Interviewer: The target is the HTH binding protein from Tsarbombavirus: MFTMTNKKAAKSTATPKRMKKYRMDKGLTIYDLAKRLGVDHSSICNWENGQKYPRRGNLMALEDVLEASYRELFEDLTPEEIVEIDDRRYKRGQA

The starting nanobody, numbered sequentially along its chain, is: EVQLVESGGGLVQPGGSLRLSCAASGFTISTYFMAWFRQAPGKEREFVAESNPGGFVAYGASVVGRFTMSRDDSKNTVYLQMNSLRAEDTAVYYCAAVDVRPRTDDYEYWGQGTLVTVSS

The two are predicted to dock like this:
Amino acid sequence: MFTMTNKKAAKSTATPKRMKKYRMDKGLTIYDLAKRLGVDHSSICNWENGQKYPRRGNLMALEDVLEASYRELFEDLTPEEIVEIDDRRYKRGQA
Amino acid sequence: EVQLVESGGGLVQPGGSLRLSCAASGFTISTYFMAWFRQAPGKEREFVAESNPGGFVAYGASVVGRFTMSRDDSKNTVYLQMNSLRAEDTAVYYCAAVDVRPRTDDYEYWGQGTLVTVSS
């Protein structure tokens, strides 16, 4: 199958959401957040990458844990924010 | 008085498409979570899609990639575009609404439903 470029990147479905920044600012891993919400870690991954969007119950739980509105959580990260987040990971020595 | 009125149901062949509408009156959908549910005979009501006031939509696993929910604030109406229909999509489809202010799992308003039949 021709799946090279039409993959996630070509359709922009893999656009990172600001939810990732809010989670990292709270010091939570994907696993930590998944445990708090009672969902599979793949759900967190899908929401942060823009592949899926949570139903209202999980959305409200995200708002409570991350202390931000759904409007803030699901804004796209800017390219600058993506770079900043990557730099935080390098500084923590978690390559 | 609040009303939700679904329309657009009908008989369609597998692989076909239908577009459902849900016209709201008695409130403005702009501050509501709007949702579609469905219920097949002898089965529990199943979540299909939910749109928050910002227009982000969560889909049920059985319909993701095939159904698209949207809002039209100027008509106070939500839609469900159903593509690649399958026999298991046969159900009565219900529109539902709940205000963002109450943090509850329950939907406050429900429509009467529209029947979708997918049959060869």

Designer: All structures here are predicted, and effects on binding are read from their computed interface scores, not measured.

Interviewer: What does N52G do in the binder's CDR2?

Designer: It leaves the score about level. N52 hydrogen-bonds to target Y53 and rests against target Y53 and Y70. Glycine keeps no stable contact, but binder F56 now reaches Y70, which may compensate. The starting design remains the incumbent.

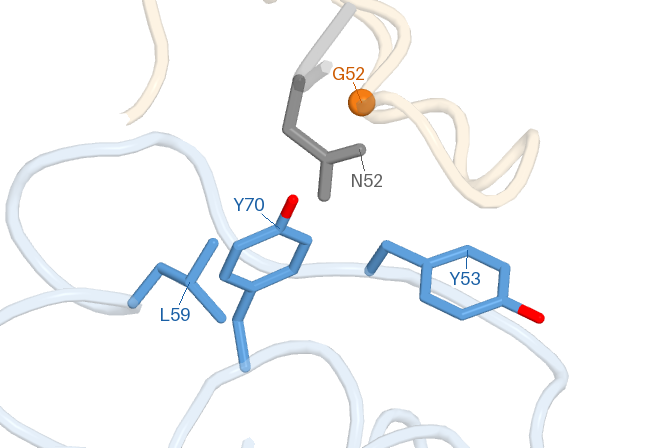
N52G near target Y53, L59 and Y70, with the old side chain gray, the new orange and target residues blue. Only one of the repeated predictions is pictured each time, with dashes for its possible hydrogen bonds; a bond that most other predictions lack is treated as absent in the text.

Interviewer: And N52L/D106N, spanning CDR2 and CDR3?

Designer: This mutant roughly ties and is not kept. Leucine gives up the hydrogen bond to target Y53 for hydrophobic contact with target L59 and Y70. Binder position 106 only grazes target R56, before and after.

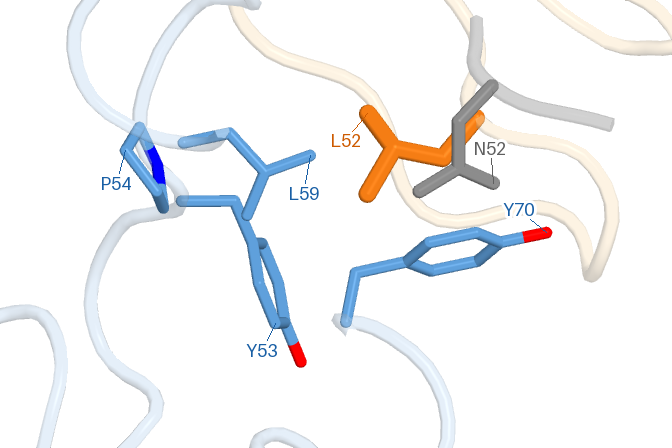
N52L with target Y53, P54, L59 and Y70.

Interviewer: What about N52L/R103L?

Designer: It is inferior by the score, with no reliable pose. In CDR3, R103 forms salt bridges with target E63 and D64, lies against target M60 and hydrogen-bonds to its backbone. Leucine cannot supply those polar interactions, though this pair alone cannot tell us which edit is responsible.

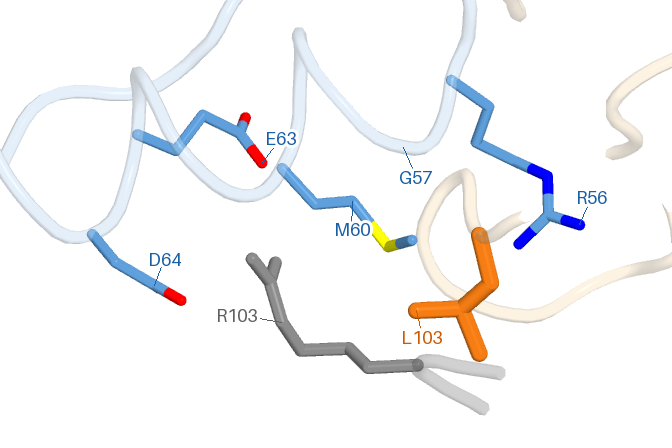
R103L overlaid on the earlier pose, with target R56, M60, E63 and D64.

Interviewer: How does F56K fare in CDR2?

Designer: By the score, it is inferior. The phenylalanine ring sits against two target aromatics, Y53 and F74. Lysine might bring an unwelcome positive charge near target K17, but the mutant's placement is too uncertain to confirm that.

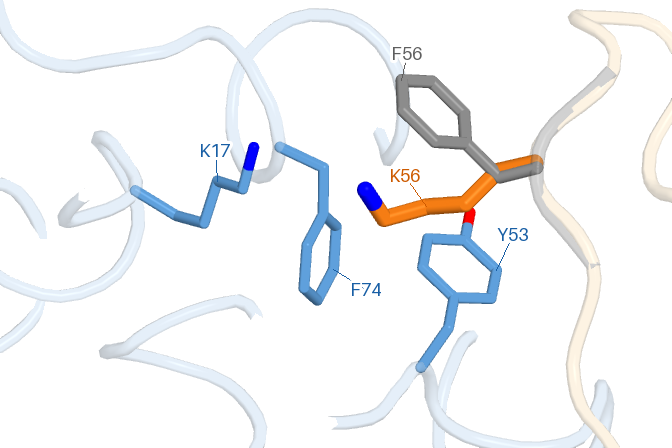
F56K overlaid on the earlier pose, with target K17, Y53 and F74.

Interviewer: And A58Y, further along that loop?

Designer: The mutant is inferior to the incumbent. Alanine's methyl group fits against target Y53 and R55. A tyrosine ring may be too bulky there, although no dependable pose emerges.

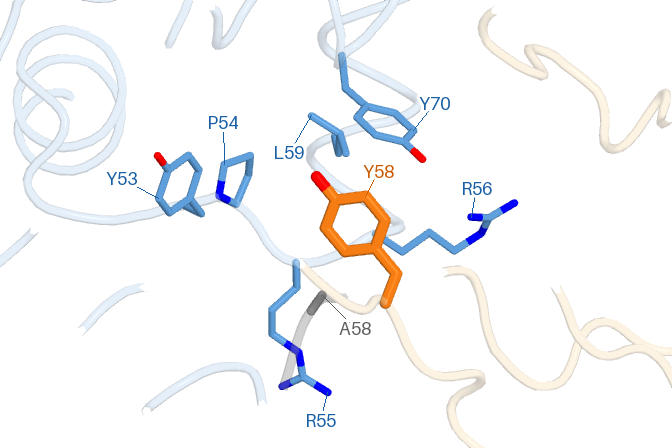
A58Y with target Y53, P54, R55 and R56.

Interviewer: What does N52L do alone?

Designer: The score hardly moves, so asparagine stays. Leucine exchanges the contacts with target Y53 and Y70 for one with target L59. Since that is tolerated, R103L probably explains the earlier double mutant's decline.

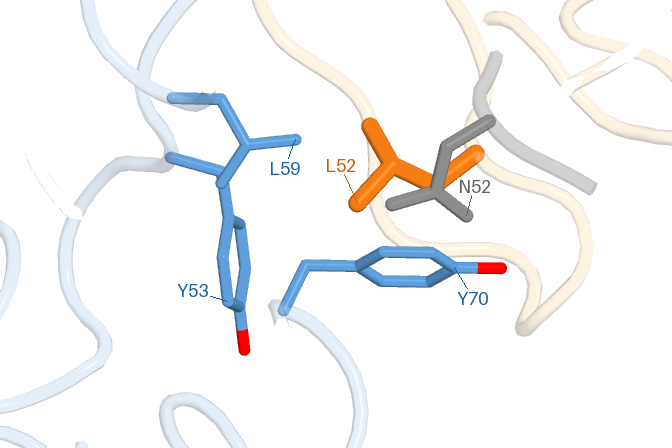
N52L with target Y53, L59 and Y70.

Interviewer: What happens with A58I?

Designer: It comes out inferior by the score and cannot be placed with confidence. Isoleucine is nonpolar like alanine, but its branched side chain may crowd target Y53 and R55.

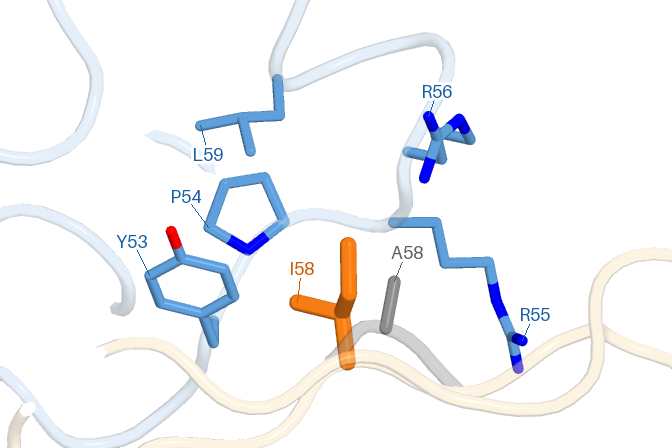
A58I with target Y53, P54, R55, R56 and L59.

Interviewer: And A58S?

Designer: Serine is inferior too, again with an uncertain pose. It adds only a hydroxyl, so alanine's contact with target Y53 and R55 may be sensitive to polarity as well as size.

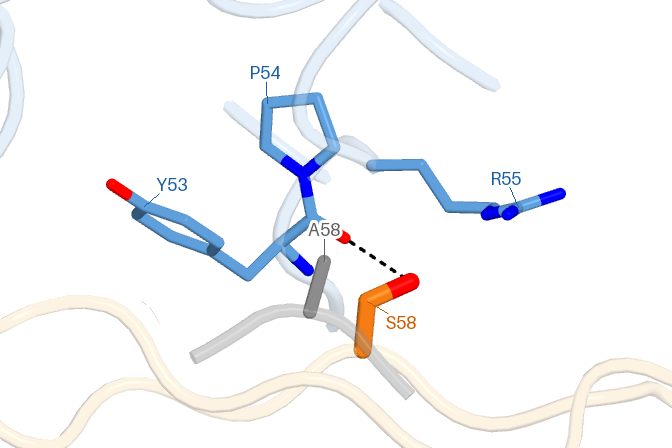
A58S with target Y53, P54 and R55.

Interviewer: What about D106G in CDR3?

Designer: It scores much like the incumbent and is set aside. Aspartate only brushes target R56, whereas glycine hydrogen-bonds to it through the binder's backbone. An extra modelled hydrogen bond need not improve a design.

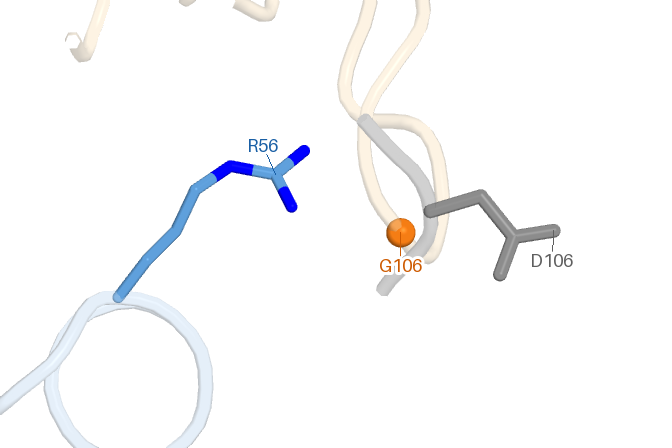
D106G with target R56.

Interviewer: How does G54T do in CDR2?

Designer: It is far superior by the score and becomes the incumbent. Glycine makes only marginal contact with target Y70, while threonine settles against target R71. The likely benefit is that a small side chain fills unused space, extending the interface along that target helix.

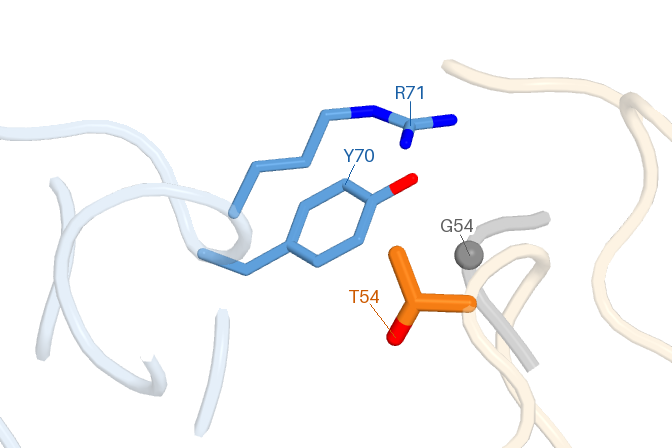
G54T with target Y70 and R71.

Interviewer: With T54 in place, what does A58G do?

Designer: That mutant is far inferior and has no trustworthy pose. Glycine removes the methyl that meets target Y53 and R55, and makes the backbone more flexible. With larger, more polar and smaller replacements all losing, alanine appears to be a close fit.

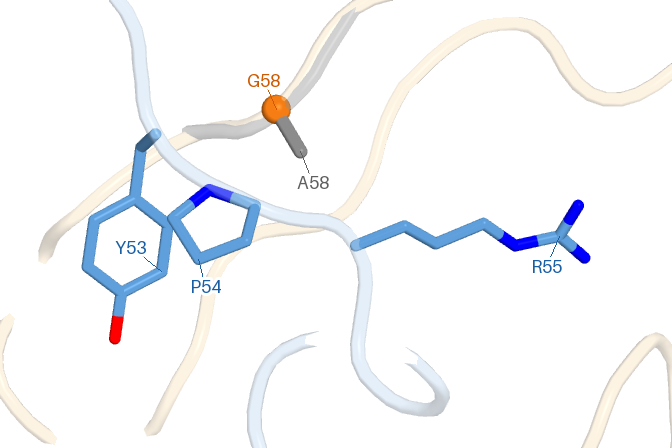
A58G overlaid on the earlier pose, with target Y53, P54 and R55.

Interviewer: And V100A/D105T, both in CDR3?

Designer: The pair is superior by the score, and both edits join G54T. V100 has no persistent target contact, while alanine lightly touches target R56 and Y70. Binder position 105 loses its negative charge and goes from skimming target R56 to skimming target M60. Such faint contacts do not explain the gain, and neither edit can be credited separately.

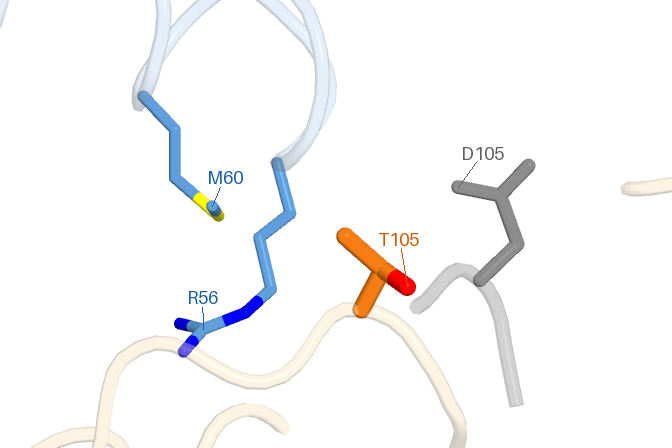
D105T with target R56 and M60.

Interviewer: What comes of V57I in CDR2?

Designer: The score is essentially unchanged, so valine stays. Both residues scarcely reach target Y53, which suggests the extra carbon has nothing to engage.

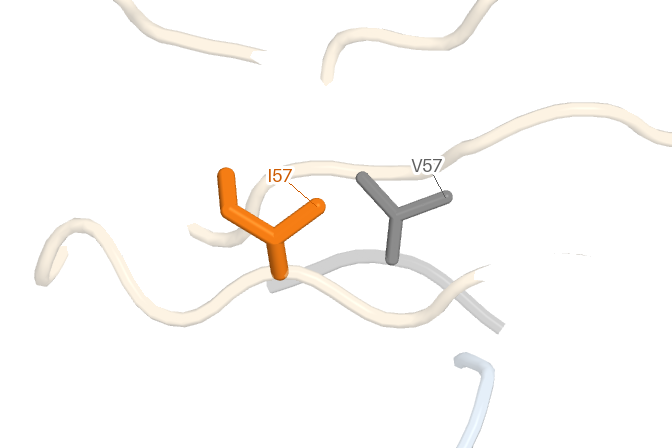
V57I, with no target residue close enough to be drawn.

Interviewer: How does F56K behave in this incumbent?

Designer: Here it is inferior by a wide margin. Lysine still lies against target Y53, but the contact with target F74 disappears and the binder shifts. Repulsion from target K17 remains a plausible reason.

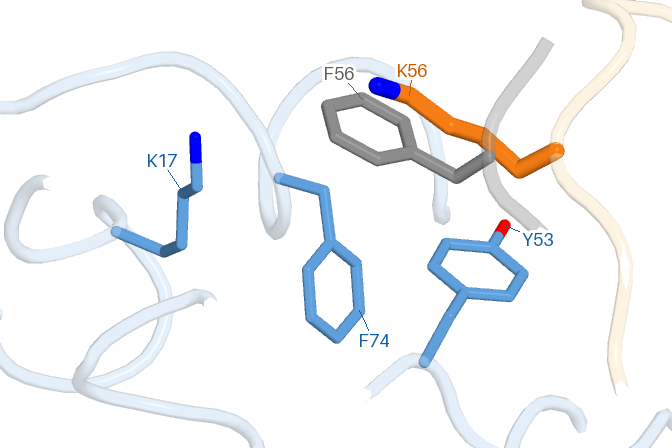
F56K with target K17, Y53 and F74.

Interviewer: What about F33V/A58S, across CDR1 and CDR2?

Designer: The score rates it far inferior, and the pose moves. F33 spans target R56, L59 and Y70, whereas the shorter valine reaches only R56. A58 lies against target Y53, P54 and R55; serine keeps the packing with R55 and hydrogen-bonds to the backbone of Y53. Lost nonpolar contact may outweigh that new bond. Because A58S loses on its own in the starting design, F33V cannot simply take the blame.

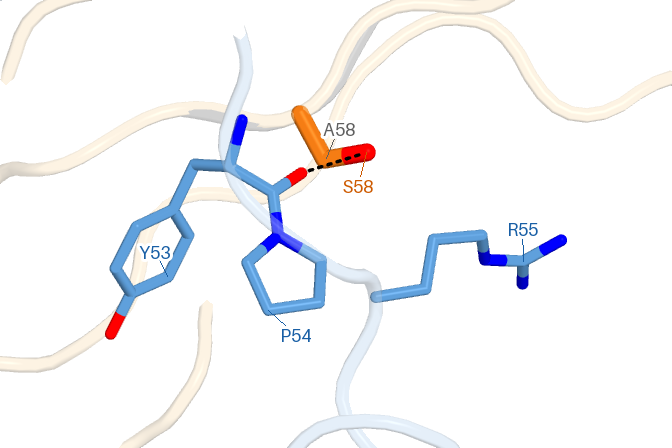
A58S with target Y53, P54 and R55, the old binder overlaid on the new pose.

Interviewer: And P102R in CDR3?

Designer: This mutant is superior by the score and takes over as the incumbent. Proline and arginine both hydrogen-bond to target R56 through their backbone, so the contacts do not account for the improvement. Releasing proline's ring constraint might help the loop settle, but that is conjecture.

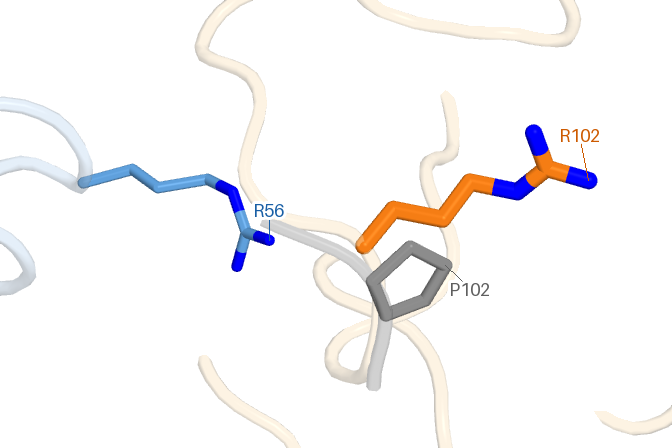
P102R with target R56, the old binder overlaid on the new pose.

Interviewer: What does F56N do?

Designer: It is about even with the incumbent, which keeps phenylalanine. F56 now rests against target K17 and Y53, and asparagine retains only Y53. An aromatic ring therefore seems dispensable in this background, suggesting that lysine's trouble comes from its charge or length.

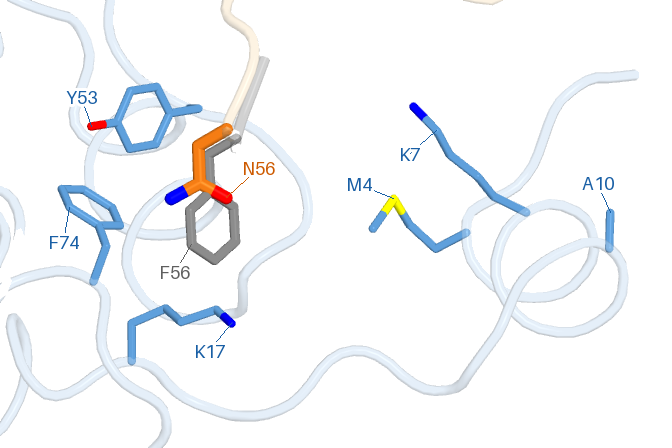
F56N with target residues including K17, Y53 and F74.

Interviewer: Which design is best overall?

Designer: The one carrying G54T/V100A/P102R/D105T. It is far superior to the start by the score, and its interface is predicted with confidence. Its sequence is: EVQLVESGGGLVQPGGSLRLSCAASGFTISTYFMAWFRQAPGKEREFVAESNPTGFVAYGASVVGRFTMSRDDSKNTVYLQMNSLRAEDTAVYYCAAVDARRRTTDYEYWGQGTLVTVSS

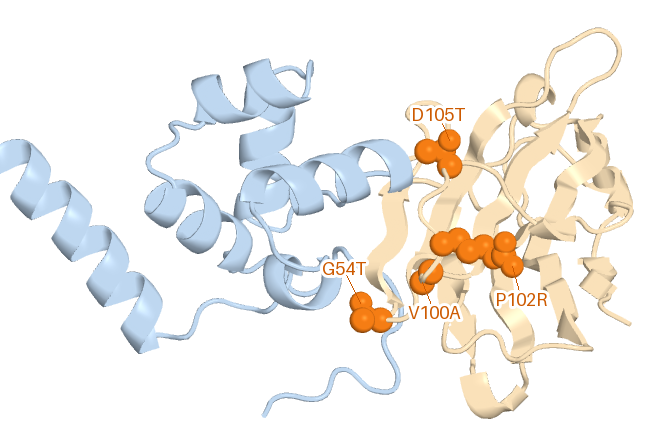
The whole final complex, with the target pale blue, the binder pale orange and side chains that differ from the start as orange spheres.

Interviewer: What does this target want from a binder?

Designer: The predictions favor a closely fitted CDR2, with threonine at 54 against target R71 and alanine at 58 against target Y53 and R55. Binder position 56 accepts phenylalanine or asparagine, both uncharged, while position 52 tolerates glycine or leucine in the starting design.

In CDR3, they favor keeping a positive side chain at 103, facing the acidic target residues E63 and D64. They also favor R102 and the pair A100 and T105, for reasons the contacts leave open.

Target R56 is the hub of the final model. It hydrogen-bonds to the backbones of binder A100, R102 and T104, while binder F33, E50 and V98 pack around it and E50 bonds to its backbone. The F33 ring also covers target L59 and Y70, and framework F47 meets target R55. Both aromatics look worth keeping, though neither is varied alone.

The predictions argue against lysine at binder position 56, against making A58 larger, smaller or more polar, and, less directly, against giving up the salt bridges of R103.